# Replacing binder residues at the helical face of a DUF4358 protein

## The target and its site

The target is a DUF4358 domain-containing protein from Bacillota, and the chain shown may be one domain of it. DUF marks a protein family whose function was unknown when it was named.

Target sequence: MRQMKKPLAALLASALLLTGCTGGTSSEGSSTASGEESSTVSQAPLTDEDILAEVEPYLEDTVWQDPSAYASMDEFLSANLGLDSTQVAAVTIYMGAPNQNTSFFLMLTPTEEADPEVIREKLENKAEGMVNTAEMGYTQGYAGYKIIENVGRYFLVMQADATDFQELVQLLEGLED

The binder is a minibinder of 63 residues, built largely from strands and loops.

Starting binder sequence: MEEFEEEYILFGKLRLFKFKVLKRKDKFRIAIAEDEDGDTSIAQIYNDGDITFFFYGIPLKLQ

Every structure described here, and every judgement about binding, is the output of computation; nothing has been measured.

The site on the target is mostly helical. One helical stretch, from K122 to M136, presents a mixed surface: charged K126, E128 and E135, polar N125, N132 and T133, and the greasy side chains of M130 and M136. A second helical patch contributes A69, E75, S78, A79, N80 and L81, with Y70 and A71 in the adjoining loop. Around the edges lie M95 on a strand and the loop residues P98, G137, Y138 and T139.

The starting binder covers this site with several kinds of contact. Its F54 lies over K126, G129 and M130, while F55 reaches M95, P98 and T139. L22 and I30 rest against M136. K23 pairs with the oppositely charged E135 and hydrogen-bonds to N132, and K27 pairs with E128. At the binder's F53, the backbone hydrogen-bonds to the backbone of target A79.

Each candidate below carries one replacement and is compared with the reference, meaning the best design up to that point. The starting binder is the first reference.

## Q44E

The first candidate replaces Q44, on the binder's fourth strand, with glutamate. It is far less likely to bind, by the model, and the reference is unchanged. In the reference, the side chain of Q44 hydrogen-bonds to the backbone of target N125. With E44, the prediction no longer settles on a trustworthy placement of the binder, so there is no new contact to interpret. Glutamate is almost the same size as glutamine, which makes its negative charge the likelier problem.

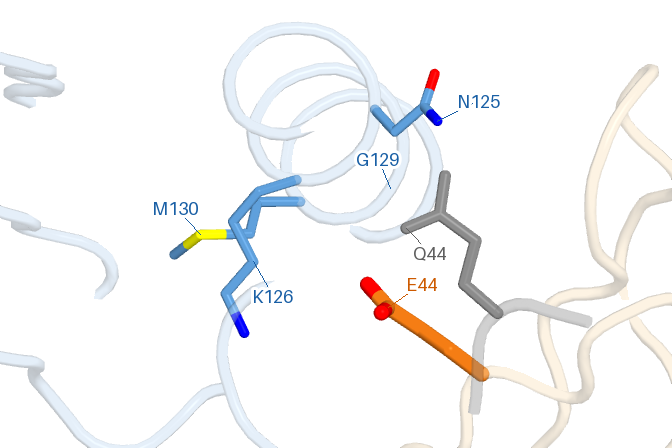
Close-up of Q44E with target residues N125, K126, G129 and M130; the old side chain is gray, the new one orange and the target's residues blue. These views use one predicted model apiece and draw its polar contacts as dashes; some don't hold up in repeat predictions, and the text doesn't count them.

## F11G

Here F11, in a binder loop, becomes glycine. The candidate is expected to be a weaker binder than the reference, which stays in place. F11 lies against target A69 and Y70, and its backbone hydrogen-bonds to E75. G11 keeps only slight contact with Y70, A71 and E75. Elsewhere, binder Q44 now hydrogen-bonds to the backbone of G129 and F55 reaches T133, but K23 and K25 both lose their contact with N132. A plausible reason for the decline is that glycine has no side chain to cover the aromatic ring of Y70.

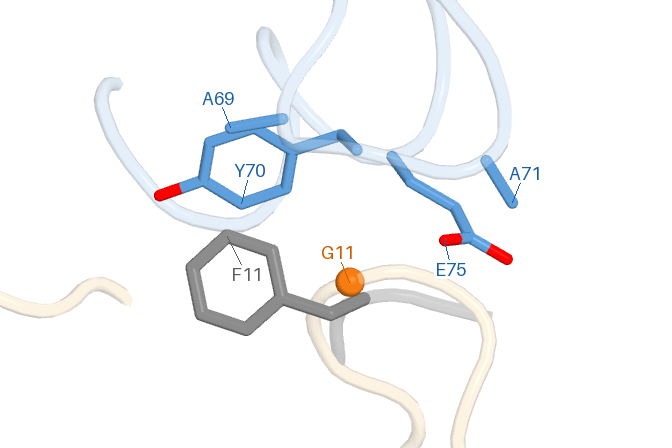
Close-up of F11G with target residues A69, Y70, A71 and E75.

## K61A

This replacement trades K61, a loop residue near the binder's C-terminus, for alanine. The result is a better predicted binder, and K61A is carried forward into the reference. The contacts say little about why. Both the lysine and the alanine only graze target G137 and Y138, and the one listed change is that binder I42 now also touches Y138. Removing a positive charge may help, but nothing in the interface shows how.

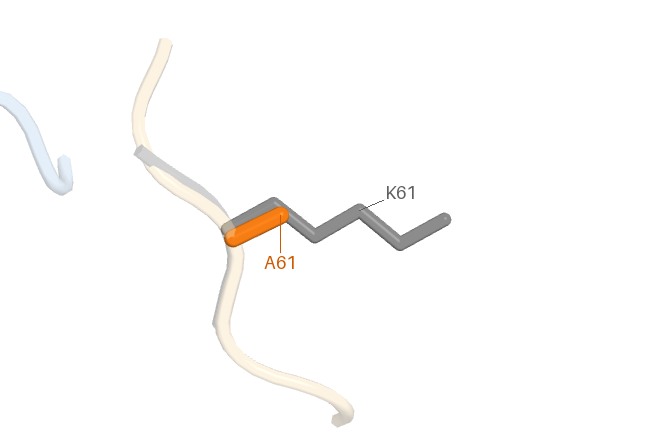
Close-up of K61A, where no target residue is close enough to be drawn.

## K25L

With K61A in place, K25, in a binder loop, is replaced by leucine. This candidate is expected to be a stronger binder than the reference and takes its place, so both replacements now go forward. K25 rests against target N132; L25 touches N132 and E128. Nearby, F28 gains contact with N125, I30 with N132 and Q44 with G129. There are losses too: F11 leaves A69, I42 leaves Y138, and the salt bridge between binder K23 and target E135 is no longer seen. The gain may reflect leucine's apolar side chain settling closer to the helix than a charged lysine does.

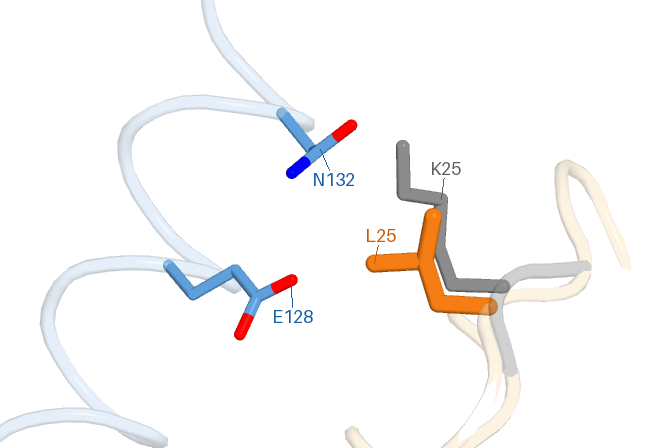
Close-up of K25L with target residues E128 and N132.

## F11L

The phenylalanine at binder position 11 is now exchanged for leucine. The model expects binding about equal to the reference, which keeps its phenylalanine. In the reference, F11 covers target Y70 and its backbone hydrogen-bonds to E75. L11 preserves both interactions and adds contact with A69, while its neighbor L10 loses its contact with Y70. Leucine is also large and apolar, which probably explains why it can stand in for the aromatic ring.

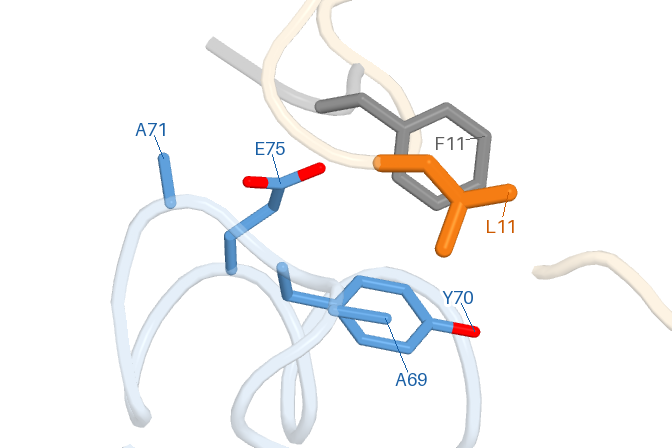
Close-up of F11L with target residues A69, Y70, A71 and E75.

## Q44H

Histidine replaces Q44 on the fourth strand. The candidate is a poorer predicted binder, and the reference is retained. Q44 hydrogen-bonds through its side chain to the backbone of target N125 and rests against G129. H44 still touches G129 and adds K126, but the hydrogen bond to N125 is gone, and binder F54 no longer reaches T133. The extra contact with K126 does not make up for these losses. The likeliest reading is that histidine, with its different shape, cannot reproduce the bond made by glutamine's amide.

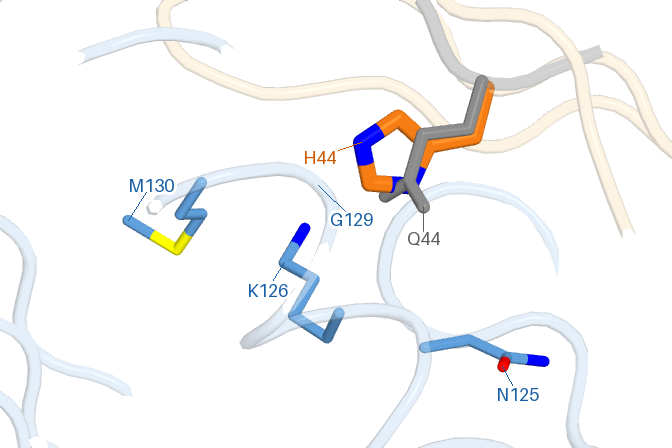
Close-up of Q44H with target residues N125, K126, G129 and M130.

## F11P

Proline takes the place of F11. By the model, this candidate is less likely to bind than the reference, which does not change. P11 still lies against target Y70 and also meets A69, so side-chain contact is not what is missing. What disappears is the backbone hydrogen bond from position 11 to E75, along with the one from neighboring G12 to the same residue. Proline's ring restricts the backbone, and that is the probable cause.

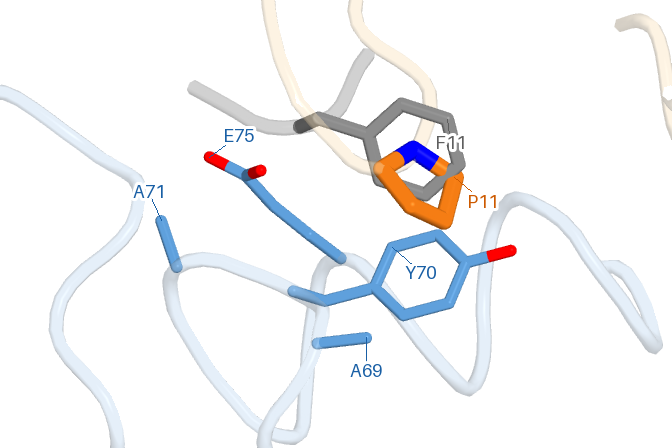
Close-up of F11P with target residues A69, Y70, A71 and E75.

## F11N

The next candidate places asparagine at position 11. It is expected to be a weaker binder, so the reference keeps F11. N11 retains contact with target Y70, but the backbone hydrogen bond to E75 is lost. Asparagine is smaller than phenylalanine and polar, so it is probably a less suitable partner for the broad face of a tyrosine.

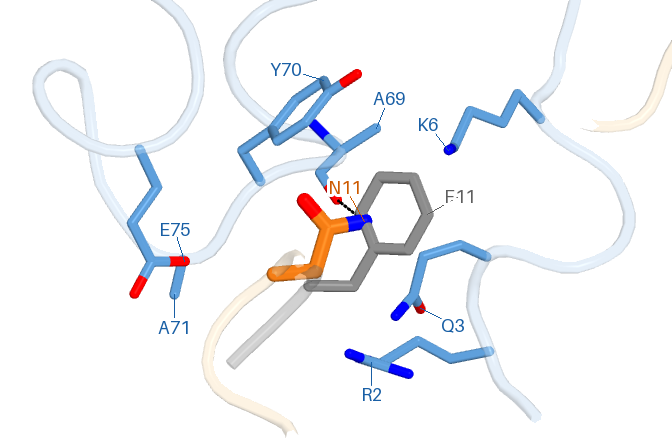
Close-up of F11N with target residues R2, Q3, K6, A69, Y70, A71 and E75.

## L25H

The leucine introduced at position 25 is replaced by histidine. This makes a poorer predicted binder than the reference, and L25 stays. L25 rests against target E128 and N132, whereas H25 has only a glancing contact with N132. The surroundings shift as well. F28 loses N125, I30 loses N132 and Q44 loses G129. In exchange, F11 regains A69, and two salt bridges appear, K23 with E135 and K27 with E128. Those charge pairs do not offset the decline, perhaps because the more polar histidine gives up leucine's apolar contact.

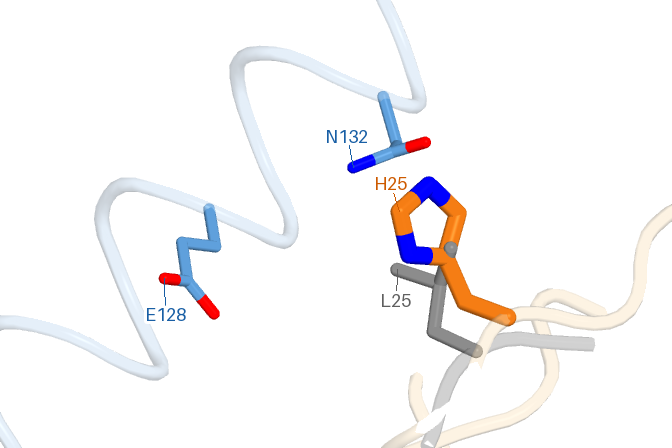
Close-up of L25H with target residues E128 and N132.

## P59S

P59, in a loop at the edge of the interface, becomes serine. The candidate is predicted to bind about as well as the reference, and the proline is kept. P59 makes only a faint contact with target P98, and S59 makes no lasting contact at all. With so little at stake here, a nearly neutral outcome is unsurprising.

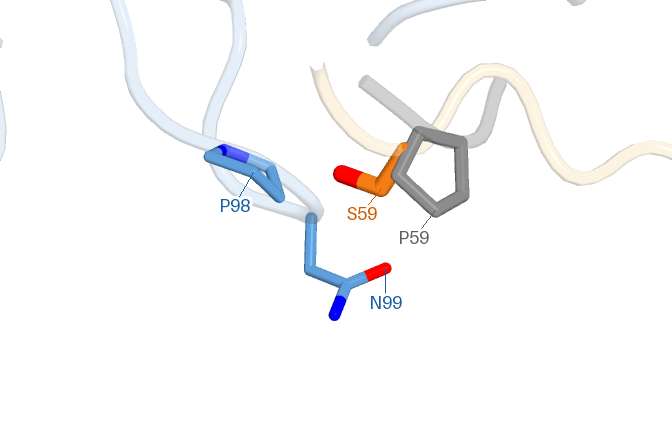
Close-up of P59S with target residues P98 and N99.

## I30S

Serine replaces I30 on the binder's third strand. The outcome is a far weaker expected binder, and the reference stands. I30 lies against target N132 and M136. S30 instead hydrogen-bonds to N132 and loses M136. Around it, L22 leaves Y138, K23 leaves M136 and L25 leaves E128. The K23 salt bridge with E135 appears, I42 reaches Y138 and F55 reaches T133, yet the prediction still falls sharply. Serine is probably too small and too polar to cover the greasy side chain of M136.

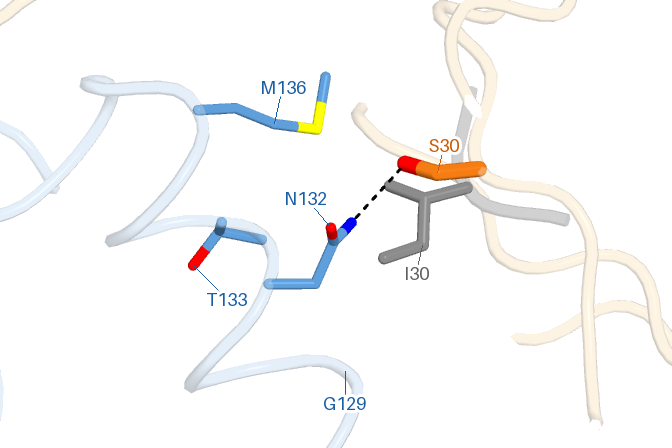
Close-up of I30S with target residues G129, N132, T133 and M136.

## L62M

Close to the C-terminus, L62 is exchanged for methionine. The model rates this candidate level with the reference, and L62 is retained. L62 rests against target Y138; M62 touches both Y138 and G137. The two side chains are similar in size and both apolar, which fits the lack of any real difference.

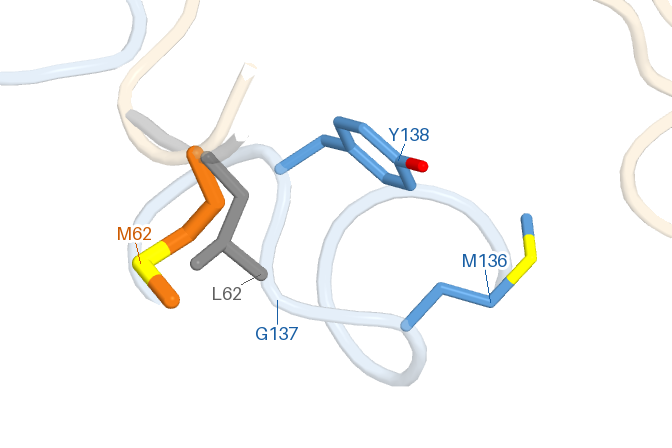
Close-up of L62M with target residues M136, G137 and Y138.

## G12M

Methionine replaces G12, the loop residue beside F11. The candidate is far less likely to bind, by the model, and the reference holds. The backbone of G12 hydrogen-bonds to target E75, while M12 merely brushes that residue. The whole binder also shifts on the target, and F11 loses both its contact with Y70 and its backbone hydrogen bond to E75. Glycine has no side chain, so a likely explanation is that the loop has no room for a long one here.

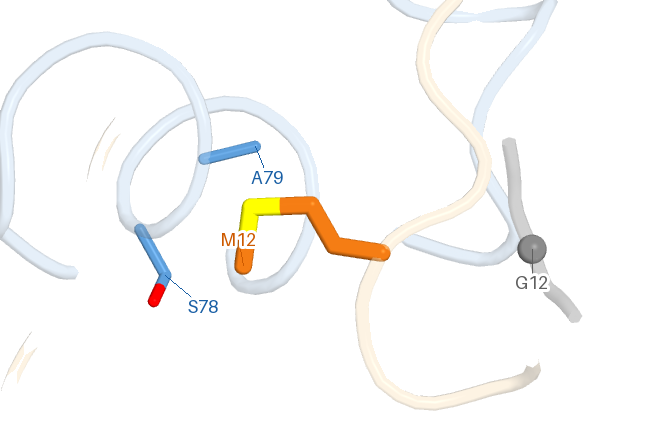
Close-up of G12M, with the old binder laid onto the new pose and target residues S78 and A79.

## L25G

Position 25 is changed again, this time from leucine to glycine. The candidate is a poorer predicted binder, and the reference remains as it was. G25 has no lasting contact with the target, so the leucine's hold on E128 and N132 is gone. The same neighboring contacts vanish as with histidine: F28 with N125, I30 with N132 and Q44 with G129. The same salt bridges, K23 with E135 and K27 with E128, appear without rescuing the prediction. Loss of the apolar side chain is the simplest explanation.

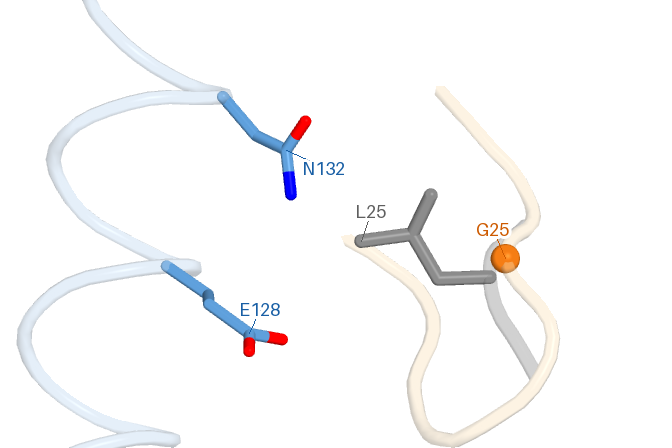
Close-up of L25G with target residues E128 and N132.

## L62K

L62 is now replaced by lysine. This candidate is expected to be a stronger binder than the reference, and L62K joins K61A and K25L in the new one. K62 lies against target G137 and Y138, where L62 touched only Y138. Next to it, the backbone of Q63 now hydrogen-bonds to the backbone of G137. Methionine at this position reached the same two target residues without improving the prediction, so that contact alone does not account for the gain. The Q63 bond may contribute, but the contacts leave the cause uncertain.

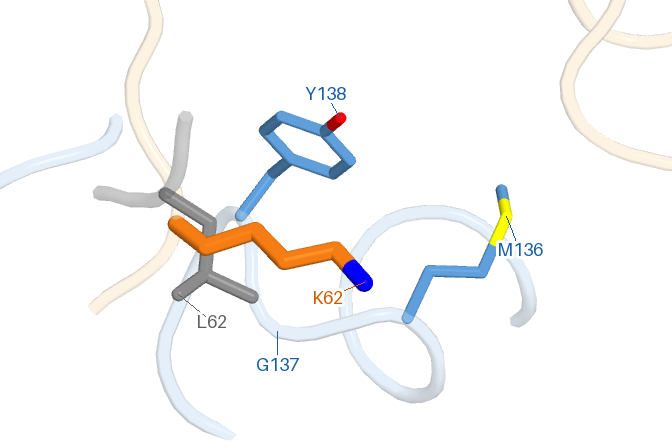
Close-up of L62K with target residues M136, G137 and Y138.

## I9E

I9, on the binder's first strand, becomes glutamate. The candidate is predicted to be no better or worse than the reference to any meaningful degree, and I9 is kept. Both side chains only skim target E75. Bringing a negative charge near another might be expected to hurt, but the contact is probably too slight for it to matter.

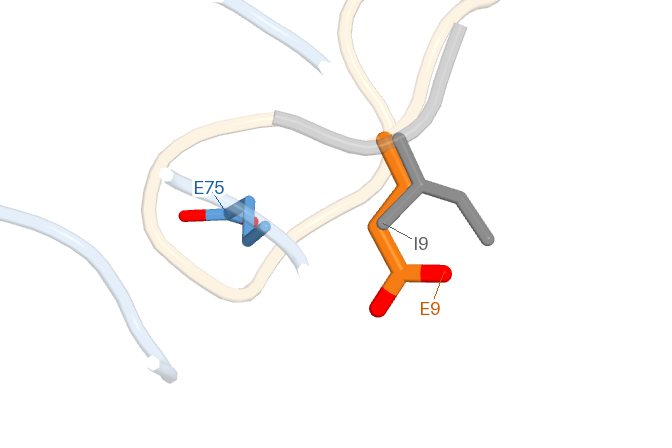
Close-up of I9E with target residue E75.

## The resulting design

The best design overall is the starting binder with K25L + K61A + L62K. It is expected to be a far stronger binder than the starting design, and its predicted interface is a confident one.

Final binder sequence: MEEFEEEYILFGKLRLFKFKVLKRLDKFRIAIAEDEDGDTSIAQIYNDGDITFFFYGIPLAKQ

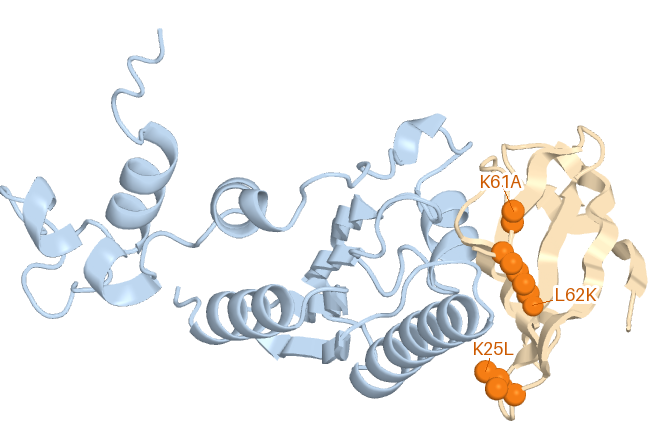
The whole final complex, with the target in pale blue, the binder in pale orange and the side chains that differ from the start as orange spheres.

## What this target wants from a binder

The predictions favor an apolar surface against the target's long helix, supported by a few well-placed polar contacts. At binder position 30, isoleucine covers M136 and N132, and serine is strongly disfavored even though it hydrogen-bonds to N132. At position 25, leucine beside E128 and N132 is preferred to lysine, and both histidine and glycine are worse than leucine. New salt bridges nearby did not compensate for its loss.

Position 44 calls for glutamine, whose side chain hydrogen-bonds to the backbone of N125. Histidine weakens the prediction and glutamate damages it severely, so a negative charge is best avoided there.

The loop facing Y70 and E75 needs both the right side chain and the right backbone. Position 11 accepts phenylalanine or leucine, which cover Y70 and keep the backbone hydrogen bond to E75. Glycine, asparagine and proline all lose that bond and are all disfavored. Position 12 should remain glycine, since methionine there displaces the binder.

Near G137 and Y138, the predictions favor alanine at position 61 and lysine at position 62, though the contacts do not clearly show why. Leucine and methionine are about equal at 62. Positions 9 and 59 touch the target so lightly that the replacements tried there changed little, which makes them poor places to look for large gains.

The binder's F53, F54 and F55, which meet A79, the K126–M130 region and the M95–P98 edge, were never varied. They form much of the predicted interface, so keeping them is the cautious choice, but their individual importance remains untested.